# Substitutions in a minibinder against a HicB antitoxin

The target was a type II toxin-antitoxin system HicB family antitoxin.

Target sequence: MLVKITAIIQKEEDWYVAKCIENNVASQGKTIEDAISNLTEAVQLYYEDDDAIIENHQTLITTLEVAI

Starting binder sequence: NLEKLIIKQAENNAKSLKREENLSDEKFEKVLNAHRDFAMAFIEYAKELKRILGDRISDGEILEMFLKAAREFYSEVEAIVRANQ

This is the structural model for those sequences.
């Protein structure tokens, strides 16, 4: 079964931190590829939990410019 | 399961250090064990946080705390490895 997730990746110093918006699972890696691979593995582990809930939310992503 | 996620993240960090420092299998085993020990200690800390805070702290927040602490631990081990090569 394939589940589509949305990952946000942010660079923190020398690491890439990836977070799944739908379930808040996070991971990290020294490269973007590692961060994504590690997040994929972590999400797989999360859905192996009998208590894990699969939700069908529509996820929309945008960017905004705000004067401060 | 939060504990499985924490252990897996620690093992992945140790593997990254093996690649970046080109560690021998012998040195990698020591580094891997250090990362596992760190993760186990963090898991015990996380259990206490959940006991104290209850619903005020989530597994996701605990995982993010671990990732930050694990980056710092990685840097400390990296420094030790470089000093001893």
């Amino acid at each position: 079964m394939l589940v589509k997730i949305t990952a946000i990746i942010q660079k923190e110093e020398d690491w890439y931190v990836a977070k799944c918006i739908e379930n808040n699972v996070a991971s990290q890696g020294k490269t973007i590829e590692d961060a994504i691979s590690n997040l994929t593995e972590a999400v797989q582990l999360y859905y192996e939990d009998d208590d894990a809930i699969i939700e069908n939310h529509q996820t929309l992503i945008t960017t905004l410019e705000v004067a401060i | 399961n939060l504990e499985k996620l924490i252990i897996k993240q620690a093992e992945n960090n140790a593997k990254s250090l093996k690649r970046e420092e080109n560690l021998s299998d012998e040195k990698f085993e020591k580094v891997l064990n250090a990362h596992r020990d760190f993760a186990m200690a963090f898991i015990e800390y996380a259990k206490e946080l959940k006991r104290i805070l209850g619903d005020r702290i989530s597994d996701g927040e605990i995982l993010e705390m671990f990732l930050k602490a694990a980056r710092e631990f990685y840097s400390e081990v990296e420094a030790i490895v470089r000093a001893n090569q």

Nothing was measured in a lab: all structures were predicted, and each outcome was judged from the model's score for the interface.

## Candidate 1: N12→Q and G60→S

In the binder's helix 1, N12 hydrogen-bonded to target N38 and E41, while G60 in helix 3 grazed target N24. The pair was predicted to improve binding, and this became the running best. Q12 kept both partners and also bonded to target S27, plausibly because glutamine carries the same amide one carbon farther out. S60 remained peripheral.

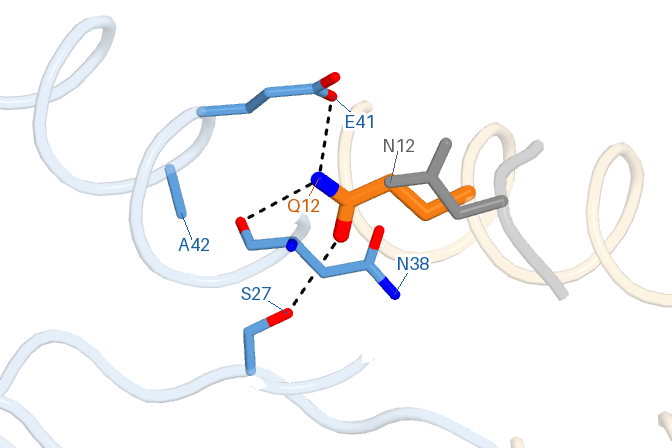
N12→Q near target S27, N38 and E41, with the old side chain gray, the new one orange and target residues blue. Throughout, dashed lines are the polar contacts of just the one model drawn; the text counts only contacts that most of the models share.

## Candidate 2: N13→I and E20→P

On helix 1, binder N13 rested against target W15, and E20 brushed target K30. Predicted binding was greatly reduced, so the running best stood. I13 hardly reached W15, and binder R19 lost its salt bridge to target D34. Proline lacks a backbone hydrogen-bond donor and may have distorted the helix beside R19.

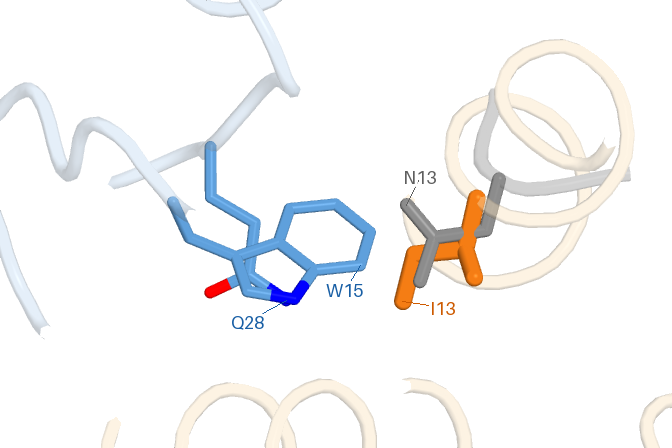
N13→I beside target W15 and Q28.

## Candidate 3: L5→P and R71→E

Binder L5 lay against target V25 and A42. R71, on helix 3, formed a salt bridge with target E12, leaned on W15 and hydrogen-bonded to Q28. The candidate was far inferior by the score and was dropped. It could not be placed reliably, but a proline in helix 1 and an acid facing target E12 were both plausible causes.

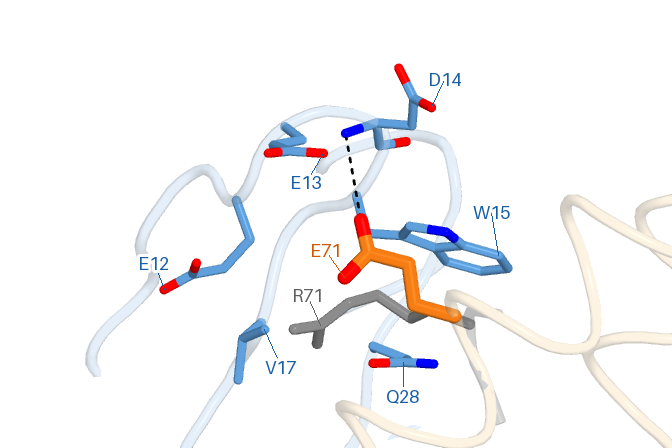
R71→E near target E12, D14, W15 and Q28.

## Candidate 4: Q12→H, N13→D, E64→Y and R71→P

Binder Q12 bonded to target S27, N38 and E41, and E64 paired with target K19. N13 and R71 both met target W15. This set was computed to be strongly unfavorable and was discarded. No trustworthy pose emerged, perhaps because the salt bridges at 64 and 71 vanished while proline strained helix 3.

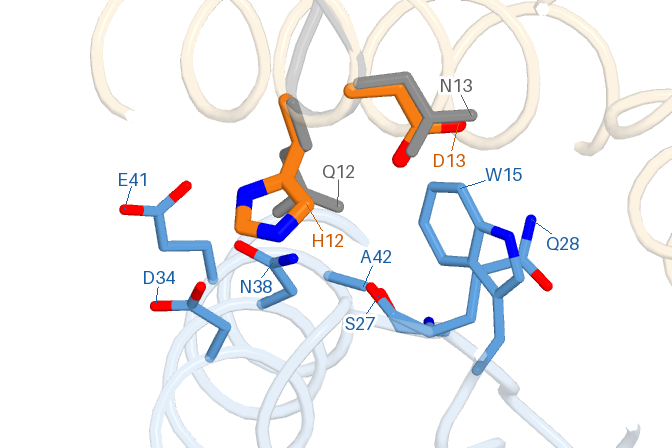
Q12→H and N13→D laid onto the earlier design's pose, near target W15, S27, N38 and E41.

## Candidate 5: K4→F, Q12→L, E64→Y and R71→Y

Binder K4 touched target L45, while Q12, E64 and R71 made polar contacts with target E41, K19 and E12, respectively. Predicted binding fell sharply, and nothing was kept. The binder's placement was uncertain. Hydrophobic and aromatic side chains probably substituted poorly for groups matched to charged partners.

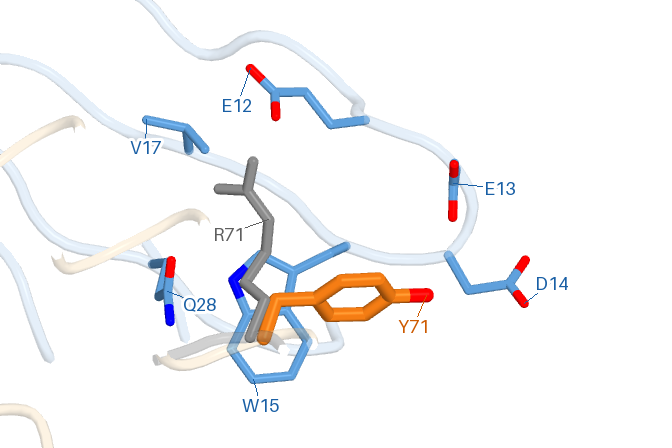
R71→Y near target E12, W15 and Q28.

## Candidate 6: N1→R, L5→F, R19→K and L67→K

Binder N1 skimmed target D49, L5 met target V25 and A42, and R19 paired with target D34. L67, on helix 3, covered target strand residues A26 to Q28. The combination was predicted to impair binding severely and was rejected.

Binder R1 and K19 kept the old contacts, F5 moved onto target L45 and Y46, and K67 reached target E12. Despite that new salt bridge, binder positions 9, 12 and 67 all lost contacts with target S27, which may have mattered more.

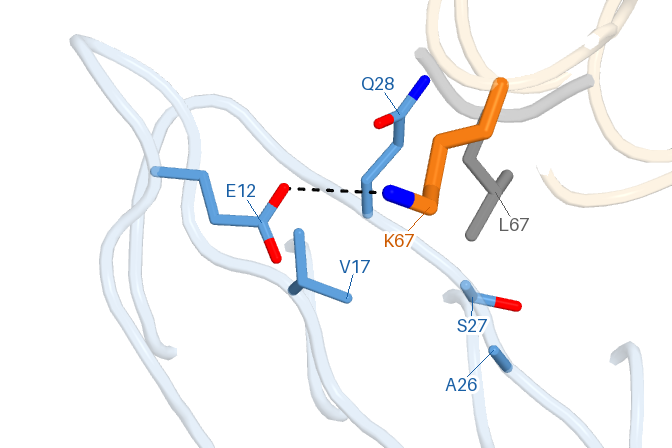
L67→K among target E12, V17, A26, S27 and Q28.

## Candidate 7: Q12→H, R19→K, S24→D and K68→R

Binder Q12 bonded to target S27, N38 and E41, and R19 to target D34. Loop residue S24 had no lasting contact, and K68 grazed target E12. Predicted binding was essentially unchanged, so candidate 1 remained the running best. H12 still bonded to target N38 and E41, and binder K19 preserved the salt bridge, suggesting that similar polar chemistry sufficed.

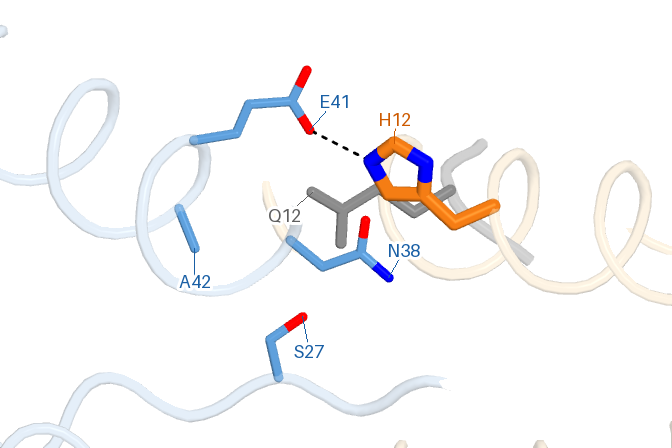
Q12→H beside target S27, N38 and E41.

## Candidate 8: E20→S and Y74→L

Binder E20 lightly touched target K30, and Y74, on helix 3, sat against target W15. Inferior by the score, this candidate was set aside. L74 still met W15, but binder N13 no longer did. Thinner packing around the tryptophan may have outweighed a new salt bridge from binder E78 to target K30.

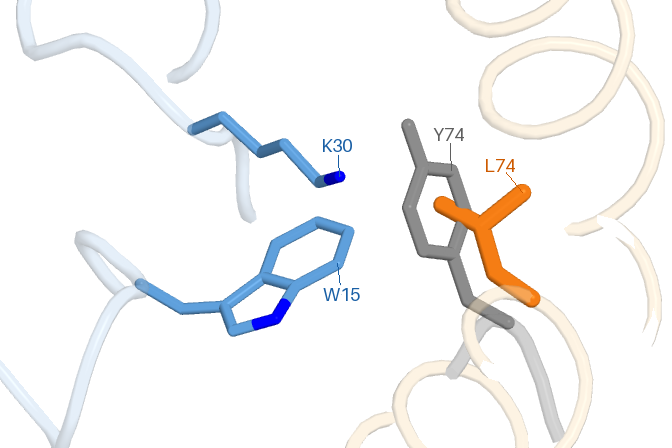
Y74→L near target W15 and K30.

## Candidate 9: E64→K and L67→V

Binder E64 paired with target K19, and L67 spanned target A26 to Q28. The substitutions were computed to be unfavorable and were not retained. Reversing the charge removed the salt bridge, while the shorter valine reached only Q28. Either loss could have loosened helix 3.

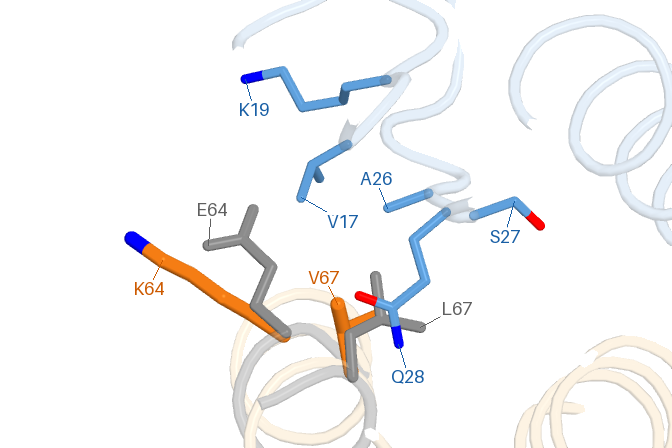
L67→V and E64→K near target K19, A26, S27 and Q28.

## Candidate 10: N1→D and R71→D

Binder N1 hardly touched target D49, whereas R71 engaged target E12, W15 and Q28. Predicted binding was greatly reduced, leaving the running best in place. There was no dependable pose, but each new aspartate would have faced a target acid, making repulsion a reasonable guess.

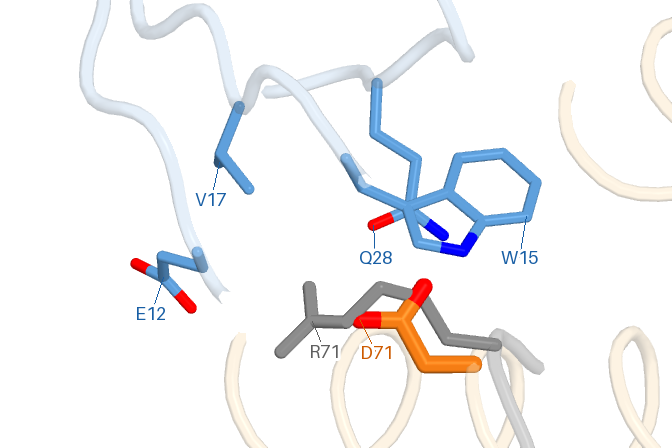
R71→D laid onto the earlier design's pose, near target E12, W15 and Q28.

## Candidate 11: E20→N and R71→Y

Binder E20 brushed target K30, and R71 linked target E12, W15 and Q28. This pair was far inferior by the score and was dropped. N20 stayed marginal. Y71 lay against target E13 and W15 but bonded to neither E12 nor Q28, suggesting that packing alone could not replace arginine's charged, hydrogen-donating tip.

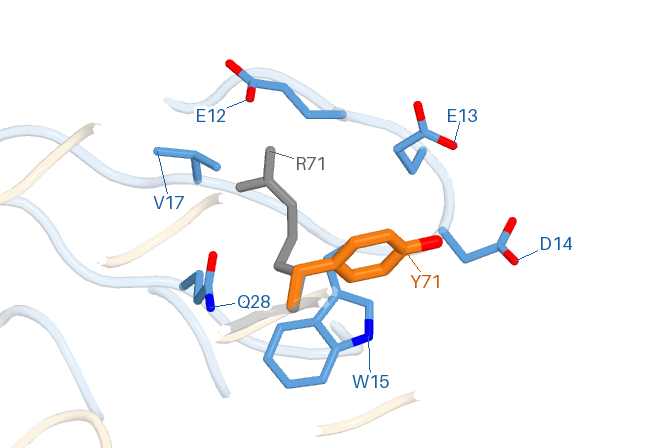
R71→Y beside target E12, E13, W15 and Q28.

## Candidate 12: K8→V and R71→L

Binder K8, on helix 1, leaned on target L45, and R71 held target E12, W15 and Q28. The changes were predicted to impair binding greatly, and neither was kept. The model found no convincing arrangement. Leucine cannot make arginine's polar bonds, and valine suits helices poorly, so both may have contributed.

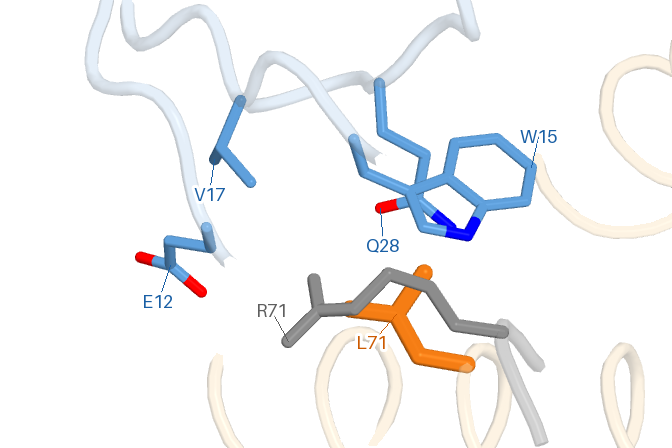
R71→L near target E12, W15, V17 and Q28.

## Candidate 13: K8→F and E64→D

Binder K8 touched target L45, and E64 formed a salt bridge with target K19. Predicted binding was improved, making this the running best. F8 spread across N38, E41, A42 and L45 on the target's helix, and D64 kept the salt bridge. Binder Q9 shifted its backbone partner from target A26 to Q28, and Q12 let go of target S27. The ring's broad packing was the likelier benefit, although it was not tested alone.

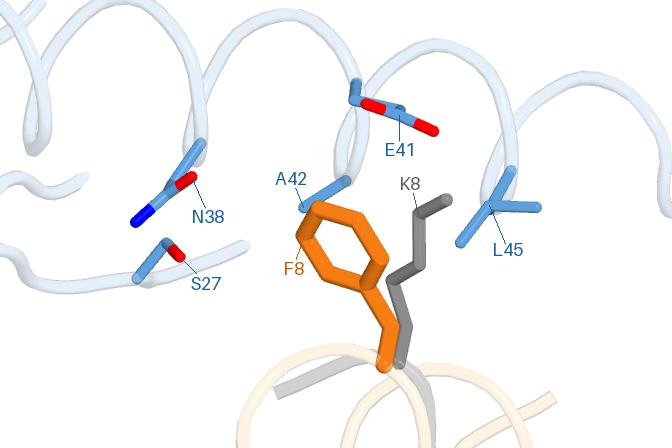
K8→F against target N38, E41, A42 and L45.

## Candidate 14: I6→F and Q12→N

Binder I6, on helix 1, had no persistent target contact, while Q12 now hydrogen-bonded to and rested on target N38. The pair was computed to be strongly unfavorable and was discarded. N12 made the same contacts and F6 made none, so the contacts did not explain the drop.

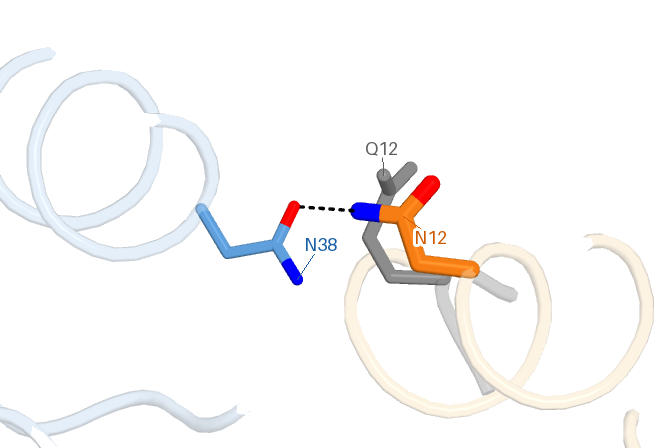
Q12→N beside target N38.

## Candidate 15: F8→Y and N13→S

Binder F8 covered target N38, E41, A42 and L45, and N13 met target W15. Far inferior by the score, the candidate was not carried forward. Y8 bonded to target E41 but left N38, and S13 scarcely reached W15. Lost packing at either site may have cost more than the new hydrogen bond supplied.

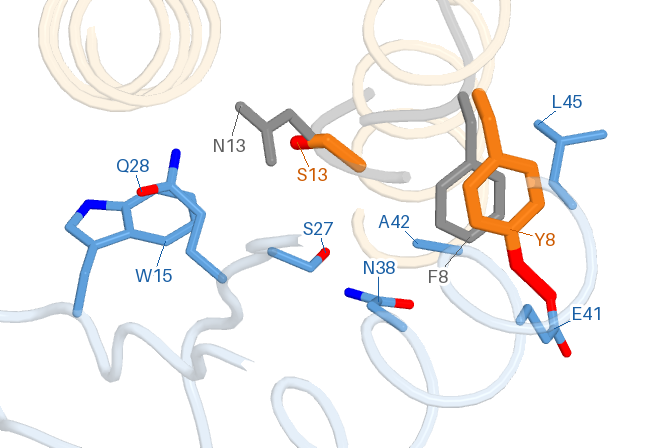
F8→Y and N13→S near target W15, N38, E41 and L45.

## Candidate 16: F8→K, Q12→H, K27→E and D64→E

Binder F8 lay along the target's helix, Q12 bonded to target N38, and D64 paired with target K19. K27, on helix 2, had no regular partner. Predicted binding was reduced, and candidate 13 stayed the running best. K8 touched only target E41, whereas H12 and E64 kept their polar contacts and E27 made none. This again suggested, without isolating it, a benefit from phenylalanine.

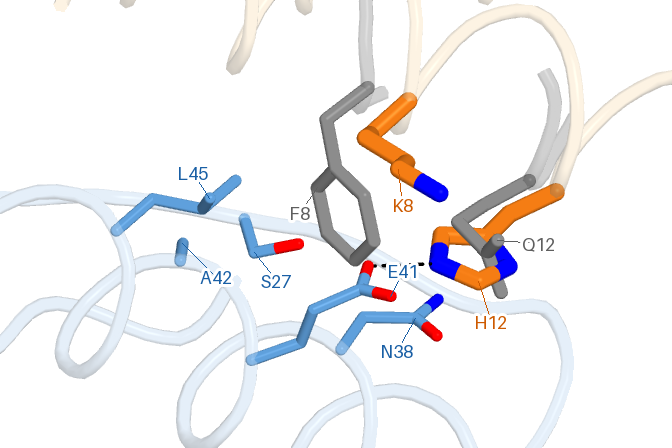
F8→K and Q12→H near target N38, E41, A42 and L45.

## Candidate 17: Q9→N and D64→Q

Binder Q9, on helix 1, nestled against target S27 and Q28 and hydrogen-bonded to both. D64 paired with target K19. These substitutions were predicted to impair binding severely and were rejected. N9 kept only the S27 bond, and neutral Q64 could not form a salt bridge. Shorter reach and lost charge may have unsettled the wider interface, since binder N13 and R19 also lost their partners.

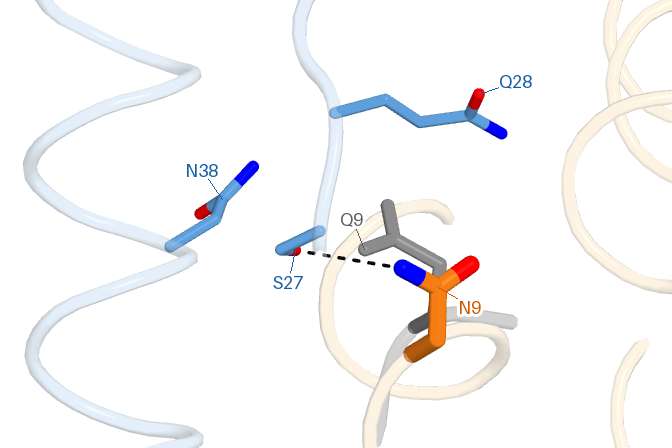
Q9→N beside target S27, Q28 and N38.

## Candidate 18: N1→S, E21→Y, A39→G and E78→S

Binder N1 hydrogen-bonded to target D49. E21, A39 and E78, on helices 1, 2 and 3, had no stable target contacts. The candidate was superior by the score and became the running best. S1 bonded to D49 through its backbone, the other new residues stayed off the target, and binder E20 gained a salt bridge to target K30. Removing the acids at 21 and 78 may have encouraged that pairing, but no single substitution could be credited.

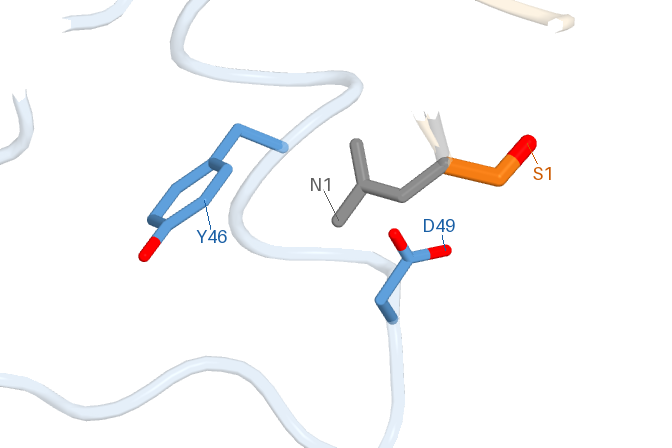
N1→S near target Y46 and D49.

## The final design

Candidate 18 was the overall best, far superior by the score to the start. It carried N1→S, K8→F, N12→Q, E21→Y, A39→G, G60→S, E64→D and E78→S.

Final sequence: SLEKLIIFQAEQNAKSLKREYNLSDEKFEKVLNAHRDFGMAFIEYAKELKRILGDRISDSEILDMFLKAAREFYSEVSAIVRANQ

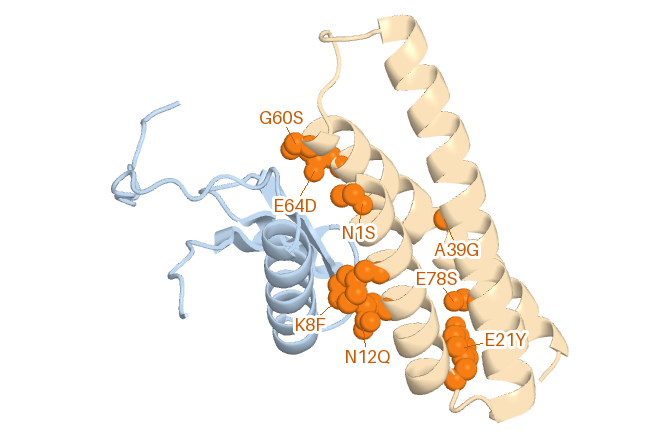
The final complex, with the target pale blue, the binder pale orange and side chains that differ from the start as orange spheres.

## What this target wants from a binder

Substitutions always came in groups, so preferences at single positions are inferences. On binder helix 1, the predictions favored leucine at 5 and phenylalanine at 8 against the target's helix around A42 and L45. They favored glutamine at 9 for reaching target S27 and Q28, and glutamine at 12 beside target N38, with histidine apparently tolerated at 12. Asparagine at 13 rested on target W15, a basic residue at 19 faced target D34, and an acid at 20 faced target K30.

On helix 3, they favored an acid at 64 opposite target K19, leucines at 63 and 67 over the target's strand, and tyrosine at 74 against target W15. Arginine at 71 gave the most consistent signal: every candidate replacing it fared far worse. In the final model it lay against target E12, W15 and Q28 and hydrogen-bonded to Q28, though without its earlier salt bridge.

The predictions argued against prolines in these helices, like charges facing each other, and shortened side chains at 9, 13, 67 or 74. An added hydrogen bond or salt bridge was no guarantee of better predicted binding when established packing was lost along the way.